Designing a nanobody against an HTH asnC-type domain-containing protein

The target, an HTH asnC-type domain-containing protein: MNDLDRTDLKILRELAQDGRLGWRELAERINLTLTPTLRRVRRLEEEGYIQGYAARLDEGRLAGRMIAFVSVTLASQAEDVISRFEEQIALAPEVMSCFLMTGDADYSLRVVVRDLDDYHQFLTRTLTRIPGVAHIKSSFALKSILQRNAPPL

The starting nanobody, numbered sequentially along the chain: QVQLQESGGGLVQAGSSLRLACAATGSIYSIFIFGWYRQAPGKQRGMVAIINSDGEAFYADSVKGRFTISRDNAKNTVYLQMNSLKPEDTATYYCHARVLTLRGGEFEAEHYWGQGTQVTVSS

Predicted structure:
Amino acid sequence: MNDLDRTDLKILRELAQDGRLGWRELAERINLTLTPTLRRVRRLEEEGYIQGYAARLDEGRLAGRMIAFVSVTLASQAEDVISRFEEQIALAPEVMSCFLMTGDADYSLRVVVRDLDDYHQFLTRTLTRIPGVAHIKSSFALKSILQRNAPPL
Amino acid sequence: QVQLQESGGGLVQAGSSLRLACAATGSIYSIFIFGWYRQAPGKQRGMVAIINSDGEAFYADSVKGRFTISRDNAKNTVYLQMNSLKPEDTATYYCHARVLTLRGGEFEAEHYWGQGTQVTVSS
């Protein structure tokens, strides 16, 4: 059952586009006064539909324009091997996402680096030093076509 | 696609020296780590020495000061200089490498092992 009404969805759409939007301006866009607008926003935050606010950053200019998609297979499914891998990945700032996968590989990572030398250093310092990593397979994105910030609302 | 070939083993008297070599051949982009491991009959395979791509080496306590690992990146070859050999150094010595290959625009990194070379140290 969905607890969100049309006004709640409109708030989410507006804030997904501009998280710095003032509450007065938001109220105008959703055809409410300030107090009911603020109450709805607080409820959306308290219930976890809004998990926070952050700047959107130009990843390519700040971190690098080379994106690697990395498949990792572990030597075993022992809990200590899994935990160590996941702990080490969390410490690596180049790793923008890490998913446990169905299929042939155990994990899929999105890694952002400046160039191929930088990627080789990431492999050297981080990924190949994690005990229990049996196989790593990497391919590079040639072009970024689409990257959404918000789900369909 | 990558093969590791050890050489330099043999039978020697205690106190002697031997130099092991291991050459990696095949589709190699780079080698992250080379290592030497050994296994005596009835025992588990144990690390002897490893060397990272930047030249940093680590040794088992039982061989520190007597063995030196080195690598020649141009030849994709790792060496183990074994001095002051003792009968307890008797084992099959295995070359290990973590190798990066590039095929069809994809990098793959895997572990490779050699066939092993016998070192026997008589008293």

All structures and binding changes described here were computed predictions, not measurements.

1. In this model, swapping binder Ser30 to Lys and Phe107 to Tyr appeared to leave the nanobody far worse at binding. Ser30 in CDR1 had hydrogen-bonded to target His120, while Phe107 in CDR3 had rested against target Leu116 and Phe140 and paired its backbone with target Ser138. The variant could not be placed reliably, so neither swap could be singled out. The starting design remained the parent sequence.

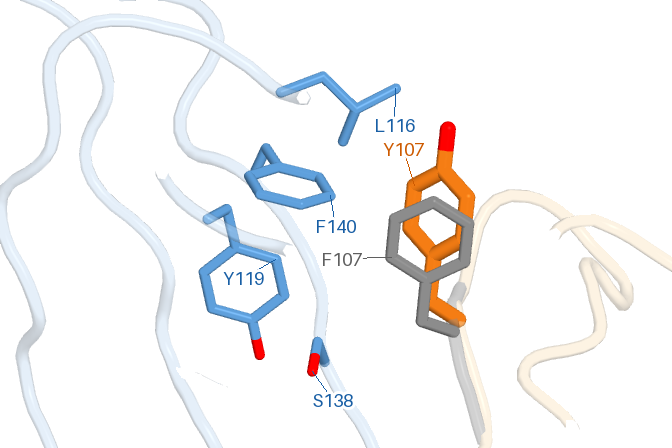
Phe107 to Tyr, with the old side chain gray, the new one orange, and target Leu116, Tyr119, Ser138 and Phe140 blue. Only one of the repeated predictions is pictured each time, with dashes for its possible hydrogen bonds; the text follows the consensus of the predictions, so the two can differ.

2. The predicted effect of swapping binder Phe32 to Trp was negative. This CDR1 ring had nestled among the target's helical residues His120, Leu123, Thr124 and Thr128. No dependable pose emerged with Trp, whose larger ring may have fitted that surface poorly.

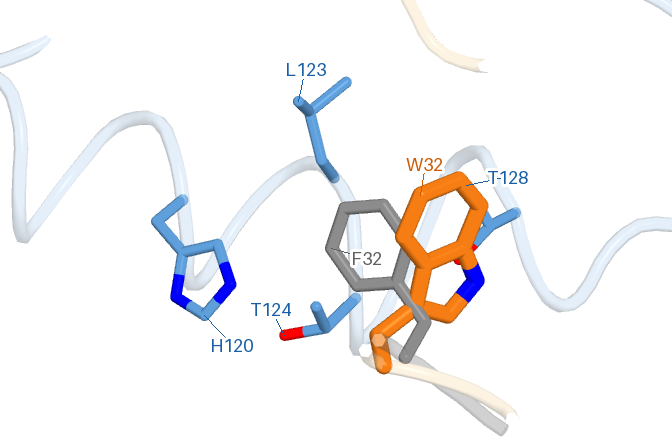
Phe32 to Trp beside target His120, Leu123, Thr124 and Thr128.

3. The computed consequence of swapping binder Ser53 to Leu was weakened binding. Ser53 in CDR2 had only grazed target Thr124, and the variant's placement was uncertain, so the contacts did not explain the loss.

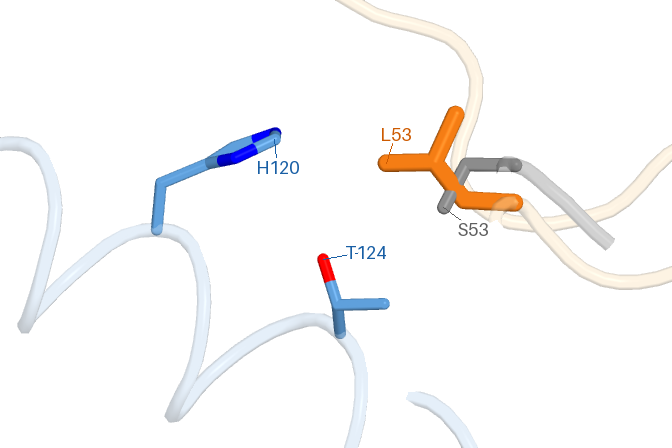
Ser53 to Leu near target His120 and Thr124.

4. For the binder carrying Asn52 to Tyr and Glu108 to Tyr, predicted association was favored over that of the parent sequence. In CDR2, Tyr52 lay against target Arg129, which Asn had scarcely reached, and binder Glu56 gained a salt bridge to the same arginine. In CDR3, Tyr108 kept the contact with target Lys137 but gave up a hydrogen bond to target His135, and binder Glu110 also lost hold of that histidine. Aromatic rings can lie along long Arg and Lys side chains, which may have helped at either position. Both swaps were carried forward.

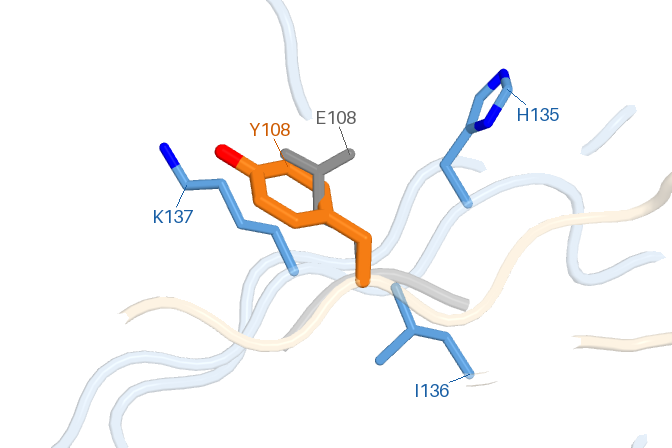
Glu108 to Tyr beside target His135, Ile136 and Lys137.

5. In this model, swapping binder Arg98 to Val appeared to improve binding. Arg98 in CDR3 had touched target Val133 and hydrogen-bonded to its backbone, whereas Val made no lasting target contact. Elsewhere, binder Tyr108 gained contact with target His135, and binder Glu110 recovered its contact and hydrogen bond there. Removing a positive charge may have let the loop settle better along the target's strand. Val98 joined the parent sequence.

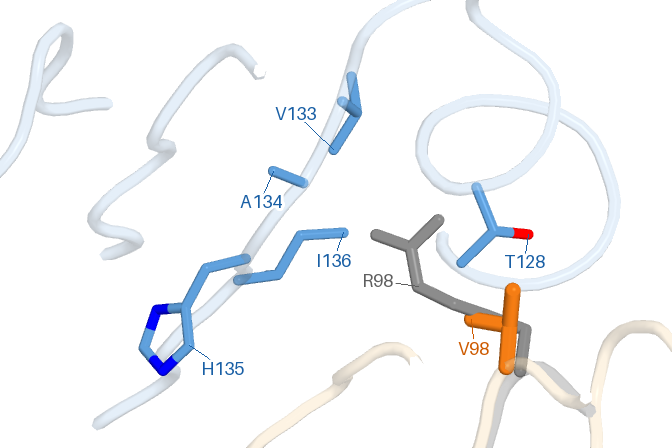
Arg98 to Val near target Thr128 and Val133 through Ile136.

6. The predicted effect of swapping binder Ser53 to Leu, now in the updated parent sequence, was neutral. Leu made fuller contact with target Thr124 than Ser had, without evident benefit, and Ser was retained. The same swap had been harmful earlier, a reminder that outcomes can depend on the surrounding sequence.

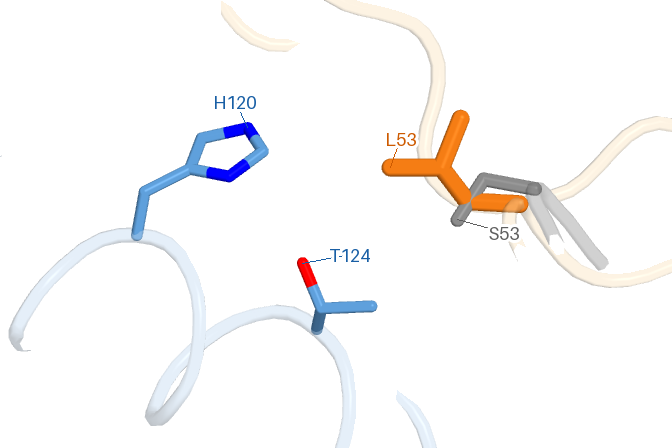
Ser53 to Leu alongside target His120 and Thr124.

7. The modelled consequence of swapping binder Phe32 to Leu was weaker binding. Leu still reached target His120 and Leu123 but no longer Thr124 or Thr128, and binder Tyr29 lost its contact with target His120. Hydrophobicity alone seemed insufficient, since the smaller side chain covered less of the helical surface.

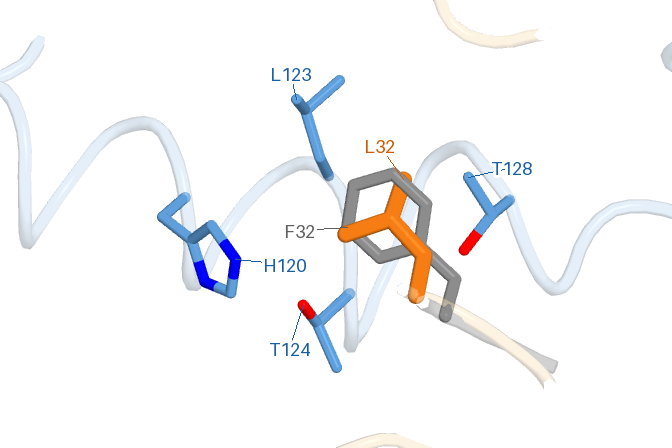
Phe32 to Leu beside target His120, Leu123, Thr124 and Thr128.

8. For the binder carrying Glu106 to Ser and Glu110 to Tyr, computed association was strongly disfavored relative to the parent sequence. In CDR3, Glu106 had touched target Lys137 and hydrogen-bonded to target Ser139, while Glu110 had hydrogen-bonded to target His135. The variant had no trustworthy pose. Removing two acids from beside a lysine- and histidine-bearing strand was a plausible cause, though their contributions could not be separated.

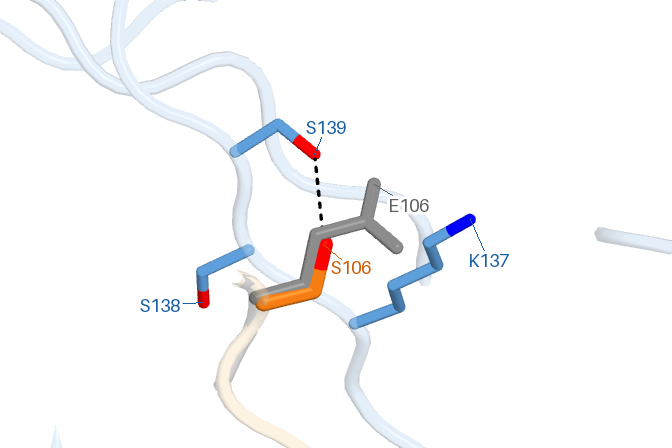
Glu106 to Ser near target Lys137, Ser138 and Ser139.

9. In this model, swapping binder Ser30 to Thr appeared to worsen binding. Thr kept the hydrogen bond to target His120 and also pressed against that residue, but binder Tyr29 lost its own contact with it. The extra methyl group may have crowded this part of CDR1.

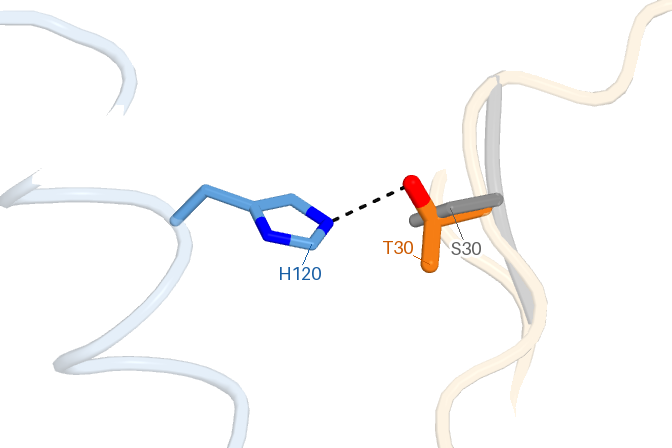
Ser30 to Thr beside target His120.

10. The predicted effect of swapping binder Asp54 to Ser and Tyr108 to Glu was strongly negative. Asp54 in CDR2 had formed a salt bridge with target Arg129, and Tyr108 had lain across target His135 and Lys137. No clear binding arrangement remained. Losing the charge pair, the aromatic cover or both could have been responsible.

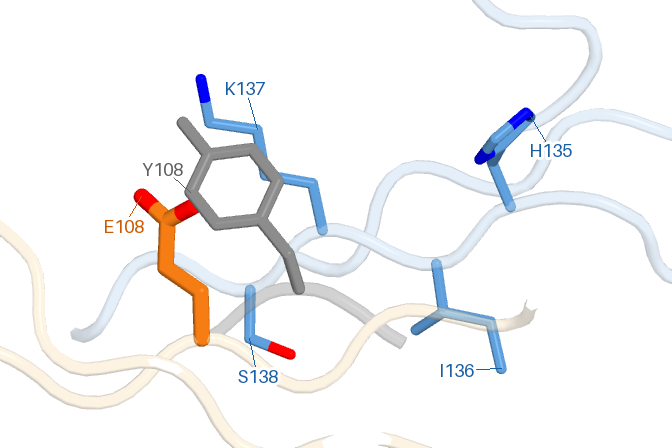
Tyr108 to Glu alongside target His135 through Ser138.

11. The computed consequence of swapping binder Leu100 to Arg was greatly weakened binding. Leu100 in CDR3 had made a hydrophobic contact with target Leu123. The variant could not be positioned with confidence, and a long, charged side chain was probably a poor match for this nonpolar spot.

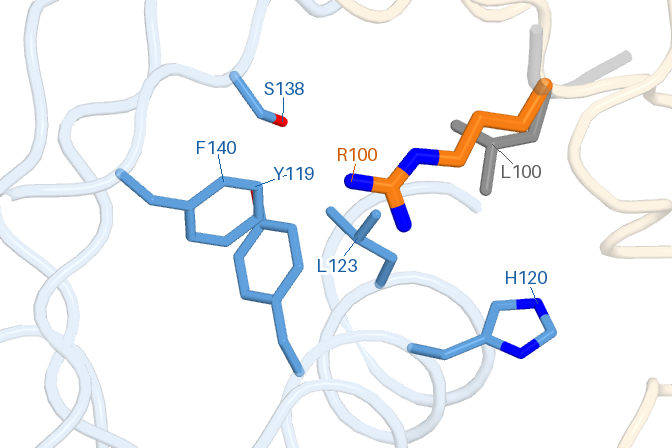
Leu100 to Arg near target Tyr119, His120, Leu123, Ser138 and Phe140.

12. For the binder carrying Glu110 to Asp, predicted association was on par with that of the parent sequence. The shorter acid preserved both the contact and the hydrogen bond with target His135, suggesting some tolerance in length. Glu110 stayed.

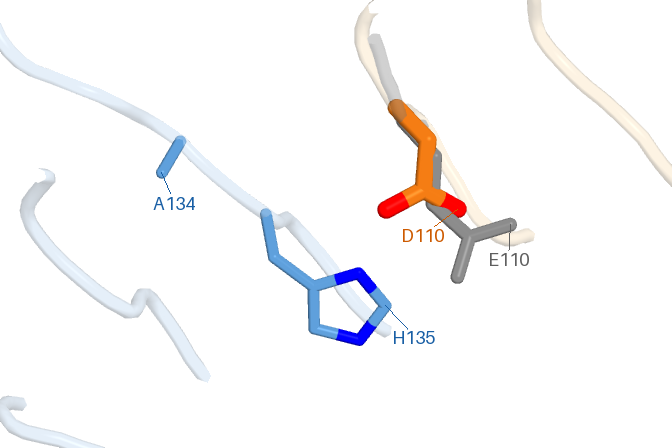
Glu110 to Asp beside target Ala134 and His135.

13. In this model, swapping binder Tyr29 to Asp and Asp54 to Asn appeared to make binding much worse. Tyr29 in CDR1 had leaned on target His120, and Asp54 had paired with target Arg129. One swap removed a ring and the other a charge. Either might have mattered, and the uncertain pose did not distinguish them.

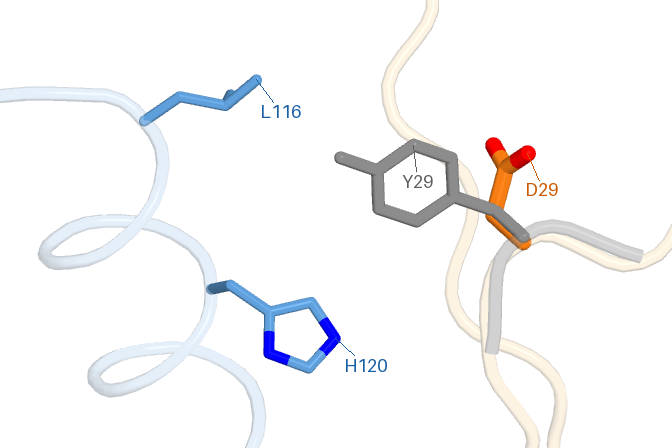
Tyr29 to Asp near target Leu116 and His120, with the variant laid onto the earlier design's pose.

14. The modelled effect of swapping binder Tyr52 to Leu was sharply negative. Tyr had rested against target Arg129, and with Leu no reliable complex emerged. This single swap suggested that the flat aromatic ring, or its hydroxyl, suited the arginine better than a branched aliphatic group did.

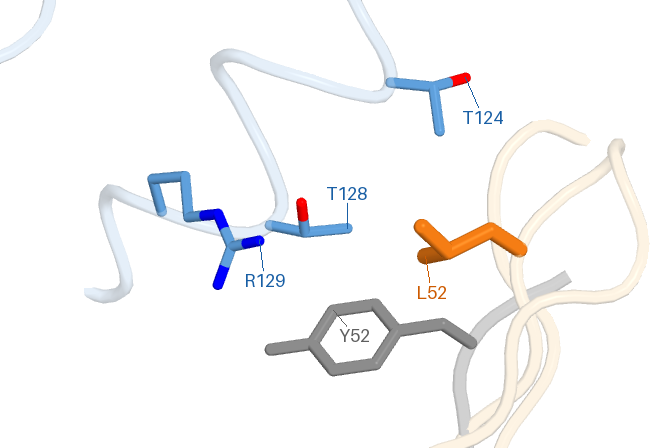
Tyr52 to Leu near target Thr124, Thr128 and Arg129.

15. The predicted consequence of swapping binder Phe32 to His was much weaker binding. Phe had spanned target His120, Leu123, Thr124 and Thr128, whereas the His variant had no well-defined placement. Together with the Trp and Leu results, this suggested a need for a nonpolar ring of about phenylalanine's size.

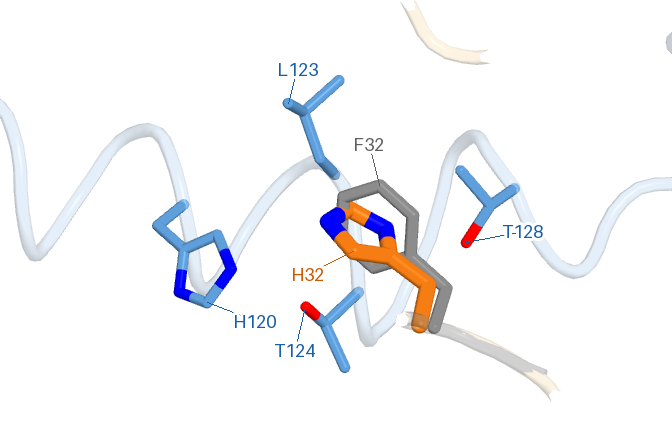
Phe32 to His beside target His120, Leu123, Thr124 and Thr128.

16. For the binder carrying Phe107 to Thr and Ala109 to Ile, modelled association was heavily disfavored relative to the parent sequence. Both CDR3 positions kept their backbone hydrogen bonds, to target Ser138 and Ile136 respectively. Thr107 still touched target Phe140 and added a hydrogen bond to target Ser138, but lost target Leu116. Ile109 newly reached target Leu123 and Thr128, while binder Leu100 lost its contact with that leucine. The missing ring, crowding by Ile or both may have outweighed the new contacts.

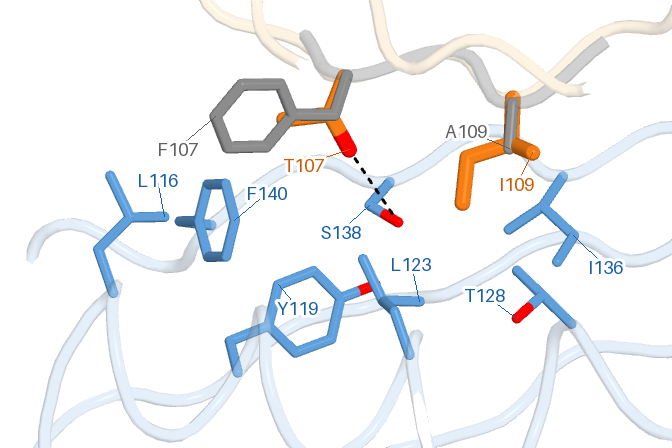
Phe107 to Thr and Ala109 to Ile among target Leu116, Leu123, Thr128, Ile136, Ser138 and Phe140.

17. In this model, swapping binder Ser30 to Tyr and Asp54 to Gly appeared to leave binding far poorer. Ser30 had hydrogen-bonded to target His120, and Asp54 had formed its salt bridge with target Arg129. With no credible pose to inspect, added bulk at the first position and lost charge at the second both remained possible causes.

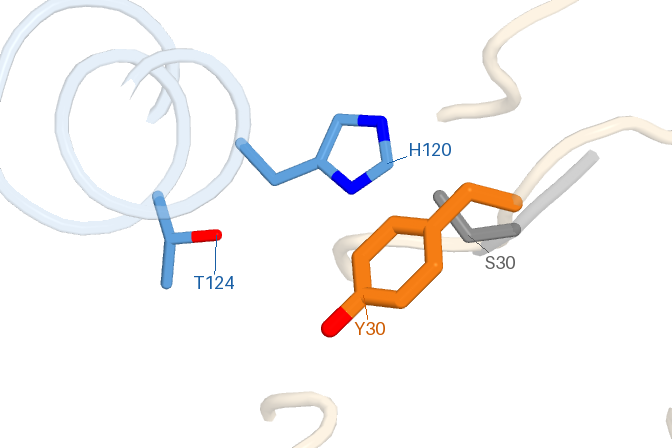
Ser30 to Tyr near target His120 and Thr124.

18. The predicted effect of swapping binder Val98 to Phe was positive. Where Val had lacked a stable contact, Phe reached target Thr128. Binder Phe107 also gained target Tyr119, although binder Phe32 stopped resting against target His120, as did binder Glu106 against target Lys137. Given the order of Arg, Val and Phe, this position seemed to suit an uncharged side chain large enough to fill the gap. Phe98 was kept.

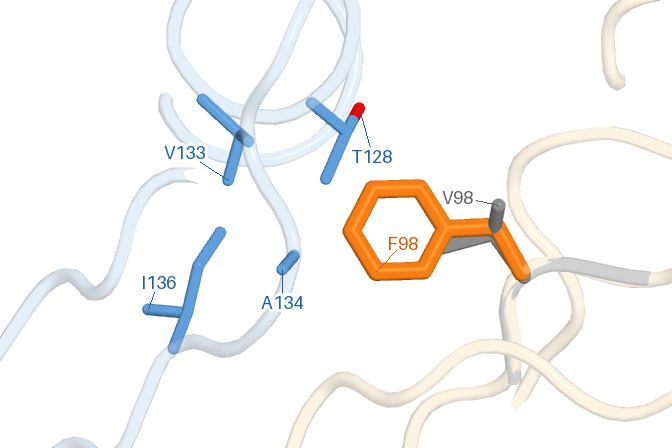
Val98 to Phe near target Thr128, Val133, Ala134 and Ile136.

The best design overall combined Asn52 to Tyr, Arg98 to Phe and Glu108 to Tyr. It was predicted to bind far better than the starting nanobody, with a confidently modelled interface.

Its sequence: QVQLQESGGGLVQAGSSLRLACAATGSIYSIFIFGWYRQAPGKQRGMVAIIYSDGEAFYADSVKGRFTISRDNAKNTVYLQMNSLKPEDTATYYCHAFVLTLRGGEFYAEHYWGQGTQVTVSS

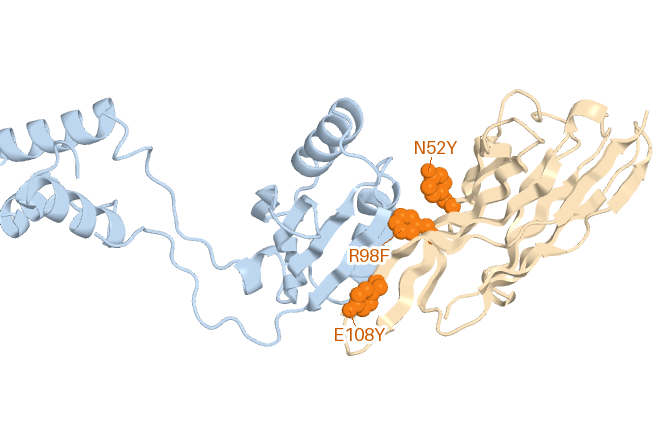
The final complex, with the target pale blue, the binder pale orange and side chains that differ from the start as orange spheres.

The predictions favored a binder whose CDR3 ran along the target's strand, with the backbones of binder Phe107 and Ala109 bonded to target Ser138 and Ile136, and binder His111 bonded to the backbone of target Val133. Beside target His135 and Lys137, they favored binder Tyr108 flanked by acids at 106 and 110, with Glu or Asp serving equally at 110. Against the target's helical surface, they favored nonpolar binder side chains: Phe32, Phe98, Leu100 and Phe107. Target His120 was best met by binder Tyr29 and a small Ser30, and target Arg129 by binder Tyr52 with the acids Asp54 and Glu56.

The changes to avoid in the binder were positive charge at 98 or 100, a different size or polarity at 32, extra bulk at 30 and loss of the ring at 52. Variants lacking Tyr29, Asp54, Glu106 or Phe107 also fared badly in the predictions, though each carried a second swap that may have shared the blame.